# Sequence changes in a nanobody modelled against an OST-HTH/LOTUS domain

The target is an OST-HTH/LOTUS domain protein from Actinomycetes.

Target sequence: MTASVLKRTLLRKDPTFSESDHGYRTFGEVLRNLAERGIVELGTGPAAGDPEVSLPERDEAGDAFALVAAVVSESDGPSALSGLKNHLRKRRPDFSEKALGYRNFLQFCRAAAEAGAVTLRWDDDAEDYLVTT

Starting nanobody, numbered sequentially along the chain: QVQLVESGGGLVQPGGSLRLSCAASGSIFRINNMGWYRQAPGEQRESVASMDRNGNADYADSVKGRFTISRDNAKNTVALQMNSLKPEDTAVYYCHADGYRGPEEFEYWGQGTQVTVSS

Modelled complex:
Amino acid sequence: MTASVLKRTLLRKDPTFSESDHGYRTFGEVLRNLAERGIVELGTGPAAGDPEVSLPERDEAGDAFALVAAVVSESDGPSALSGLKNHLRKRRPDFSEKALGYRNFLQFCRAAAEAGAVTLRWDDDAEDYLVTT
Amino acid sequence: QVQLVESGGGLVQPGGSLRLSCAASGSIFRINNMGWYRQAPGEQRESVASMDRNGNADYADSVKGRFTISRDNAKNTVALQMNSLKPEDTAVYYCHADGYRGPEEFEYWGQGTQVTVSS
Repeated sequence: MTASVLKRTLLRKDPTFSESDHGYRTFGEVLRNLAERGIVELGTGPAAGDPEVSLPERDEAGDAFALVAAVVSESDGPSALSGLKNHLRKRRPDFSEKALGYRNFLQFCRAAAEAGAVTLRWDDDAEDYLVTT
Repeated sequence: QVQLVESGGGLVQPGGSLRLSCAASGSIFRINNMGWYRQAPGEQRESVASMDRNGNADYADSVKGRFTISRDNAKNTVALQMNSLKPEDTAVYYCHADGYRGPEEFEYWGQGTQVTVSS
């Protein structure tokens, strides 16, 4: 729902609601504070200044890291980083590391390793990264 | 730059066979993974088969036992033997290659070749 629909719904349920009673000048400021705290997500709405408001999904990056770990653990040994994205796409056809905020798949897998989901190392003989759990 | 050139598509009857080929040309360096994706009208592009440099193959469940991927590392070519073709195999088939050159990731796609399985 949009910010304007949400405010109208709030006022219907509580006609005495006011942003200033909570220390904010506008409803947009309230929503931005909630988004900054991770309570809601703000997206592009149908009009400027009227964003789409939704509940945050659970940790999308962490869920994706778990997916990588699961795919790697199905292998009988280390997985080559080349081709690993293809395996992820078989399970999640819409997988995109760029949608998760990473420049490329290597950066995403380095983040997964930093989070402890996998271990990543370069192998000179393969000229590739190897991924293990 | 690498260019991927597919060949071997066409029209075939159900139960028939086709062999797709793809050659990578351009820069001389190792290509870690080569394979095939396909996309039917109104569907998402899906992985069909892939093979690493060691000959380890992976297949979509829907094609296992019917399709066989092979590659020639020296020529940077990959082929897909498609047997027992079904109408649901109708799609544009794309050659795909990826790998790493140190910290540099690369991914290349072919232009696609149409495979049509129709009675």

All structures and effects on binding described here come from calculation, and none has been measured.

## 1. G99S and G102Y

The first variant gives side chains to two glycines in the binder's CDR3, through G99S and G102Y. Their original contacts are unknown, because the starting design cannot be placed reliably on the target. Predicted binding is weaker. The variant's placement is also uncertain, so contacts offer no explanation.

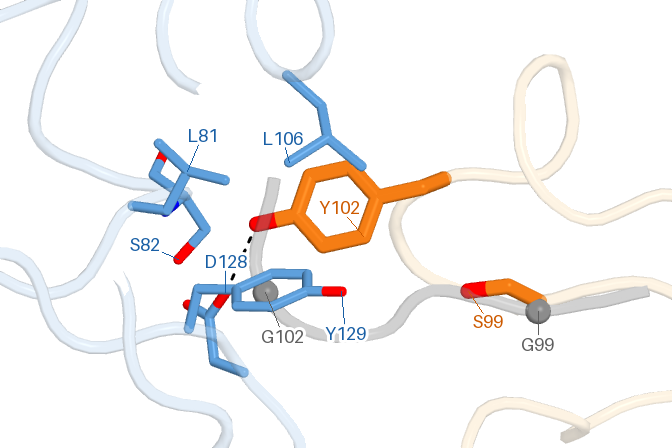
G99S and G102Y near target L81, S82, L106, D128 and Y129, with the old binder overlaid on the new pose, old side chains gray, new ones orange and target residues blue. The close-ups each come from a single predicted structure, whose polar contacts are dashed; only those that persist from model to model count as bonds in the text.

## 2. D98G and Y100R

Also in CDR3, D98G removes an acid and Y100R trades an aromatic ring for a positive charge. Neither original residue has an assignable partner in the starting model. The calculation disfavors the pair. No dependable binding mode emerges, and the two effects cannot be separated.

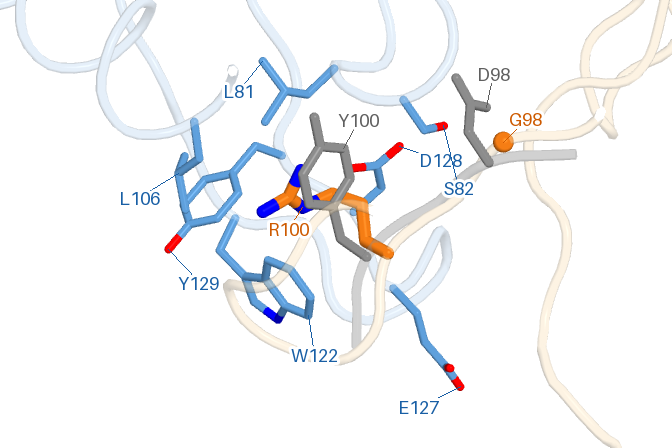
D98G and Y100R with target L81, S82, L106, W122 and Y129.

## 3. G99Q

G99Q puts a long polar side chain on a CDR3 glycine whose contacts are still undefined. This is predicted to diminish binding. The complex remains unresolved, although a loss of loop flexibility is one possible cause.

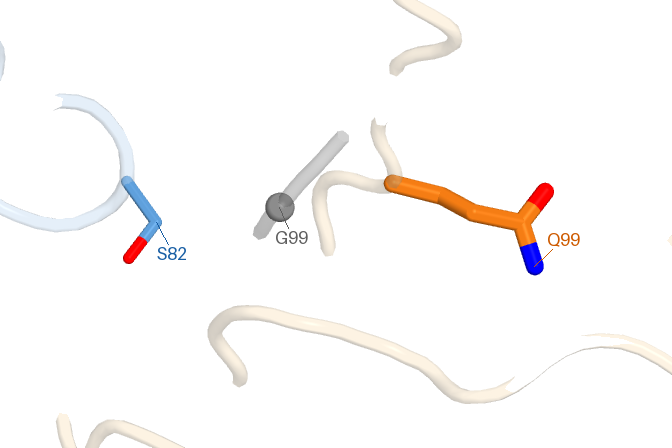
G99Q beside target S82.

## 4. G102E

G102E adds a negative charge at the other CDR3 glycine, which likewise has no established partner. Predicted binding is again weaker. Without a trustworthy structure, the effects of charge and size cannot be told apart, and the starting sequence remains the best design so far.

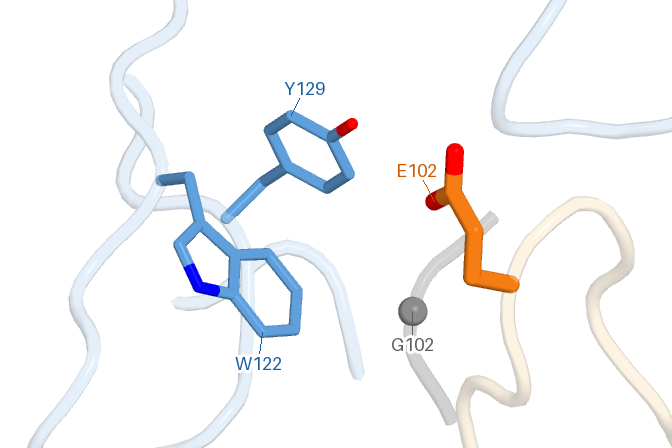
G102E with target W122 and Y129.

## 5. R30K

In CDR1, R30K keeps the positive charge but exchanges a broad guanidinium group for a compact amine. The arginine's contacts are unknown. The change is favored by the calculation and is carried forward.

The complex now has a defined arrangement, in which binder K30 lies against target E127 and forms a salt bridge with it. Pairing with this acidic strand residue may help to settle the nanobody, though the contacts do not show why arginine would serve less well.

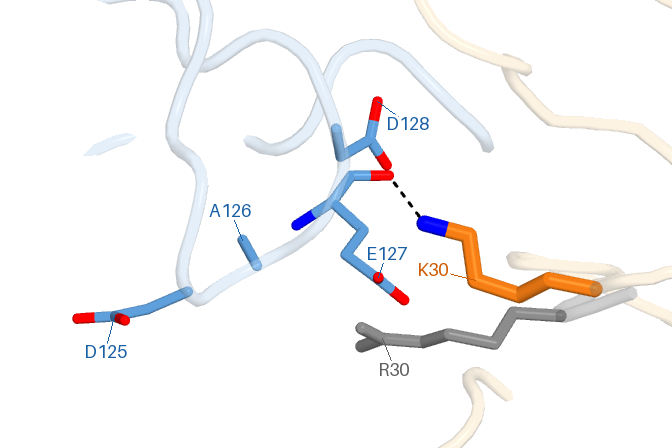
R30K with target D125, A126, E127 and D128.

## 6. P103W

P103W replaces a CDR3 proline that grazes target L106, R110 and Y129 with the largest aromatic side chain. Predicted binding is much weaker than for the R30K design. The binder loses its defined placement, which suggests that the indole is too bulky here or that the loop cannot keep its shape.

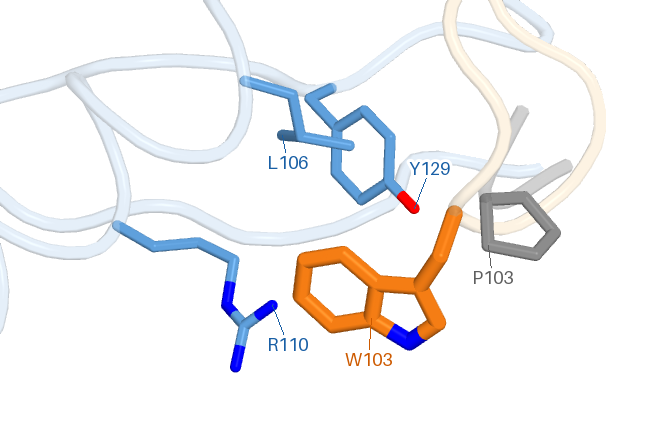
P103W among target L106, R110 and Y129.

## 7. G102S

Binder G102 now makes faint contact with target W122 and Y129, and G102S adds a small hydroxyl-bearing side chain there. The calculation disfavors it. The variant cannot be positioned reliably, perhaps because the loop needs a backbone conformation that glycine adopts more easily than other residues.

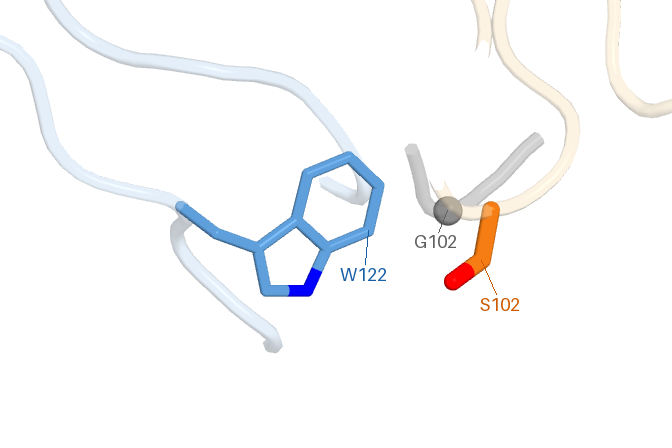
G102S near target W122, with the variant overlaid on the earlier design's pose.

## 8. N32L

N32 in the binder's CDR1 rests against target S82 and hydrogen-bonds to D128 and the backbone of E127. N32L substitutes a nonpolar side chain of similar size. The change is predicted to boost binding, and this variant becomes the best design so far.

The leucine has no persistent partner on the target, and binder K30 loses both its packing and its salt bridge with E127. These losses do not explain the gain. The loops may have settled differently, and the lost polar contacts appear to be dispensable.

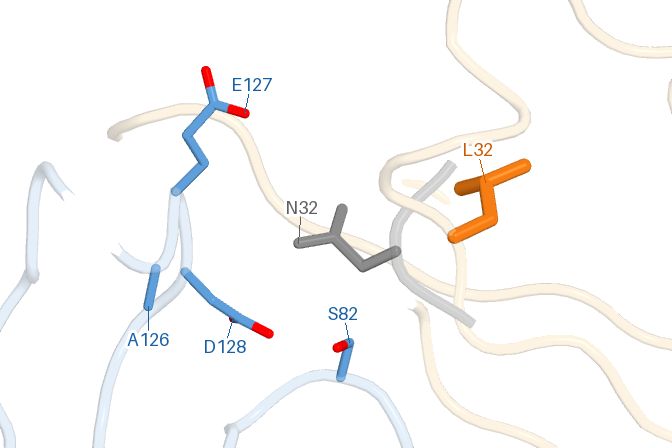
N32L with target S82, A126, E127 and D128.

## 9. G102S with L32 in place

G102S returns in the new background, where the glycine's backbone hydrogen-bonds to target Y129. This time predicted binding is far weaker. No reliable complex is obtained. A backbone bond requires a close, well-oriented approach, which even a serine side chain could disturb.

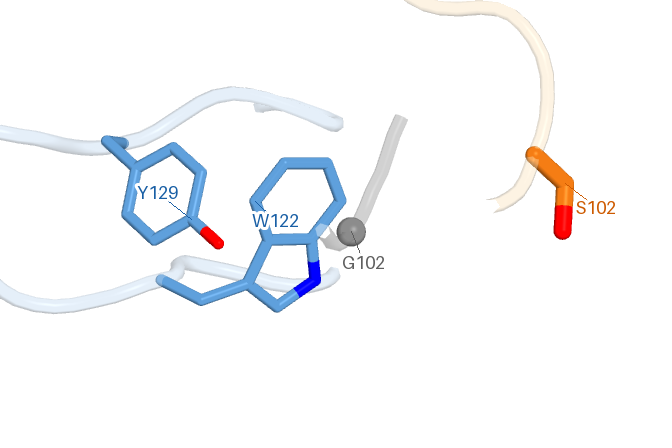
G102S near target W122 and Y129, with the variant overlaid on the earlier design's pose.

## 10. S50Y and G102F

This variant introduces two aromatic rings. S50Y alters a CDR2 serine that lightly contacts the target's helical N86 and H87, while G102F alters the glycine bonded to target Y129. Together they are predicted to diminish binding sharply. The binding mode becomes uncertain. The result fits a need for glycine at binder position 102, but leaves the effect of S50Y alone unknown.

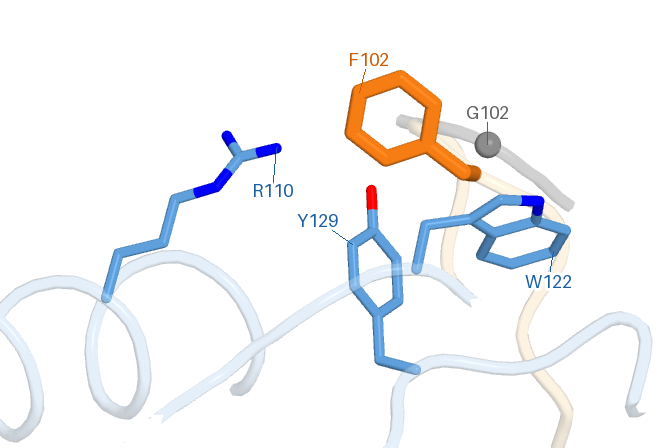
G102F near target R110, W122 and Y129, with the variant overlaid on the earlier design's pose.

## 11. G102Y and P103I

G102Y and P103I enlarge adjacent CDR3 residues. The glycine has its backbone bond to target Y129, and the proline brushes target L106 and Y129. The calculation strongly disfavors the combination, and the model no longer settles on one placement. Crowding at the loop tip is plausible, although neither change is isolated.

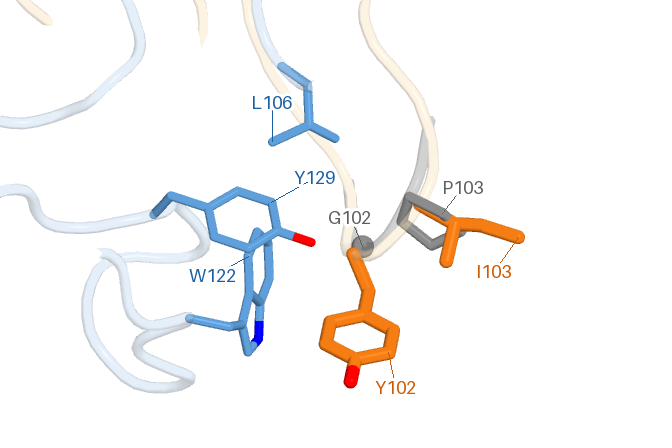
G102Y and P103I with target L106, W122 and Y129.

## 12. P103G and E107D

P103G removes the proline ring that brushes target L106 and Y129. E107D shortens a CDR3 acid that forms salt bridges with target K85 and R89. Predicted binding is stronger than for the R30K/N32L design, and both changes are kept.

Binder G103 retains the light contacts, while D107 pairs with K85 only. Binder Y37 also loses its packing against target N86, and G102 its bond to Y129. The contacts therefore do not account for the improvement. A more flexible loop may sit with less strain, but neither change can be credited alone. The retained salt bridge suggests that an acid still suits this basic helix.

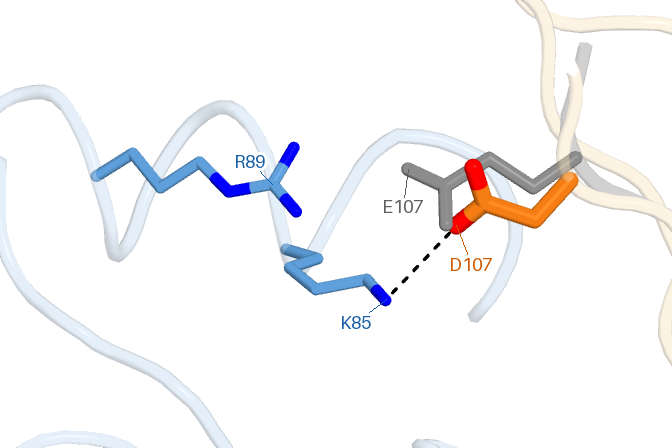
E107D with target K85 and R89.

## 13. G99I

G99I places a branched hydrophobic side chain on a CDR3 glycine that just reaches target S82. Predicted binding is much weaker, and the complex becomes poorly defined. Together with the glutamine variant and the paired serine change, this suggests that the position has little room for a side chain or depends on glycine's flexibility.

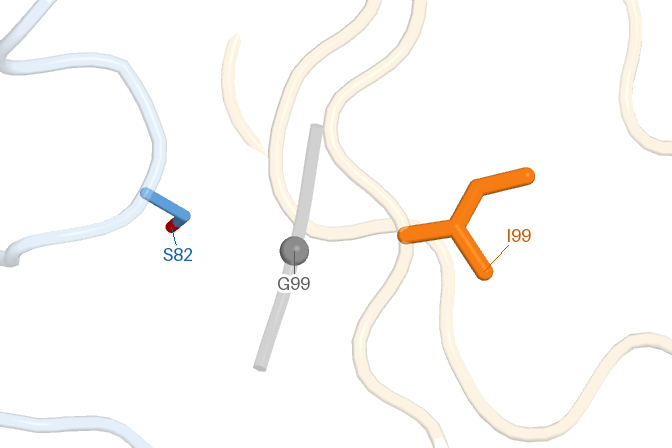
G99I beside target S82, with the variant overlaid on the earlier design's pose.

## 14. N33H

Binder N33, in CDR1, sits against the target loop residues S82 and G83. N33H replaces its amide with a larger imidazole ring. The change is strongly disfavored by the calculation. The variant has no dependable placement, possibly because a rigid ring cannot fit so close to the target's backbone.

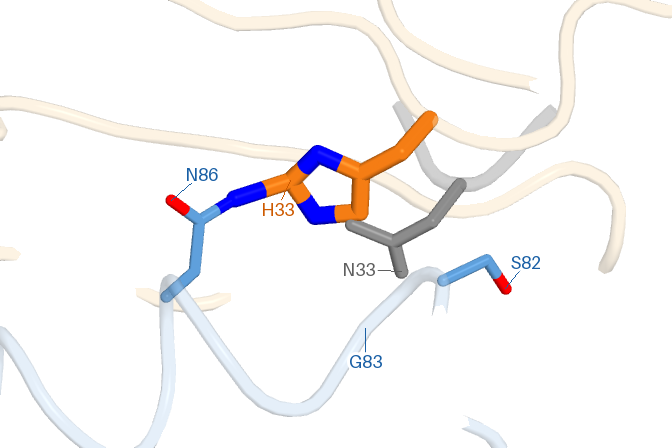
N33H with target S82, G83 and N86.

## 15. D98E

D98 in the binder's CDR3 lies against target S82 and hydrogen-bonds to the backbone of G83. D98E lengthens it by one methylene group. This is predicted to diminish binding greatly, and the defined arrangement is lost. Since the charge is unchanged, reach probably matters: aspartate can meet the backbone where glutamate may overshoot. The earlier D98G pair also lacked this short acid.

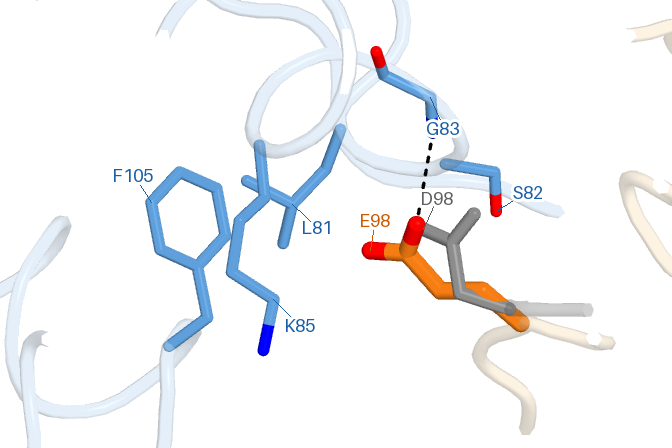
D98E with target L81, S82, G83, K85 and F105.

## 16. N33T and Y59F

N33T puts a smaller, hydroxyl-bearing residue at the CDR1 position facing target S82 and G83. Y59F removes the hydroxyl from a CDR2 tyrosine whose backbone hydrogen-bonds to target K90. The pair is predicted to boost binding, and both changes are retained.

Binder T33 keeps the packing and adds a hydrogen bond to S82, while F59 preserves the backbone bond to K90. Binder Y37 regains its packing against target N86, whereas binder S47 and S50 lose their hydrogen bonds to it. A compact polar group plausibly suits this loop better than histidine's ring, but the gain cannot be assigned to either change alone.

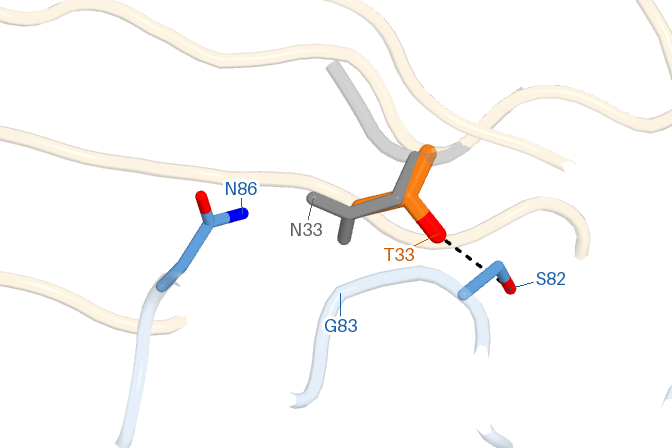
N33T with target S82, G83 and N86.

## The final design and what the target favors

The best design overall carries R30K, N32L, N33T, Y59F, P103G and E107D. Its predicted binding is far stronger than that of the starting nanobody, and its interface is modelled with confidence.

Final sequence: QVQLVESGGGLVQPGGSLRLSCAASGSIFKILTMGWYRQAPGEQRESVASMDRNGNADFADSVKGRFTISRDNAKNTVALQMNSLKPEDTAVYYCHADGYRGGEEFDYWGQGTQVTVSS

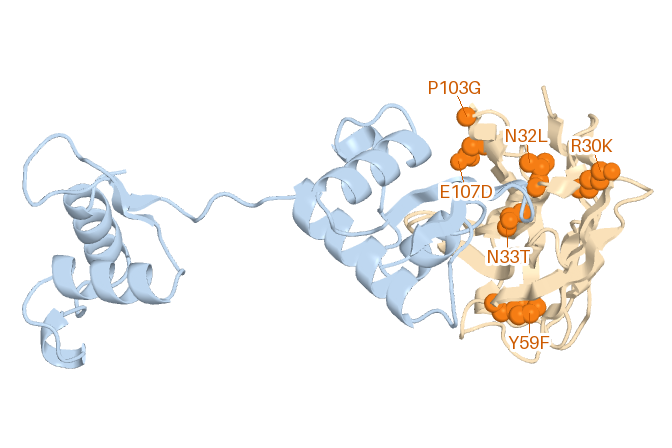
The whole final complex, with the target pale blue, the binder pale orange and side chains that differ from the start as orange spheres.

Against the target's L81–G83 loop, the predictions favor short polar side chains. Binder T33 hydrogen-bonds to S82, and D98 to the backbone of G83. Beside them, the aromatic ring of binder Y100 covers target L81, S82 and Y129.

Along the target's basic helix, the model places acids and hydrogen-bonding groups. Binder D107 pairs with K85, and D58 pairs with K90 while resting against H87. Framework Y37 packs against and hydrogen-bonds to N86 and R89, and binder F59 holds K90 through its backbone.

On the acidic side of the target, binder R53 supplies a positive charge, forming a salt bridge with E127 and bonding to the backbone of A126 and E127. Binder E105 lies against target N104 and F105 and bonds to the backbone of F105 and L106, despite the nearby like charge of target E97. R53, D58, Y37 and E105 are never varied, so their roles rest on the model alone.

The predictions favor keeping glycine at binder positions 99 and 102, and avoiding bulk at 103, a histidine ring at 33 and a longer acid at 98. Overall, they point to a compact CDR3 and polar groups of the right reach, even where some hydrogen bonds and salt bridges are given up.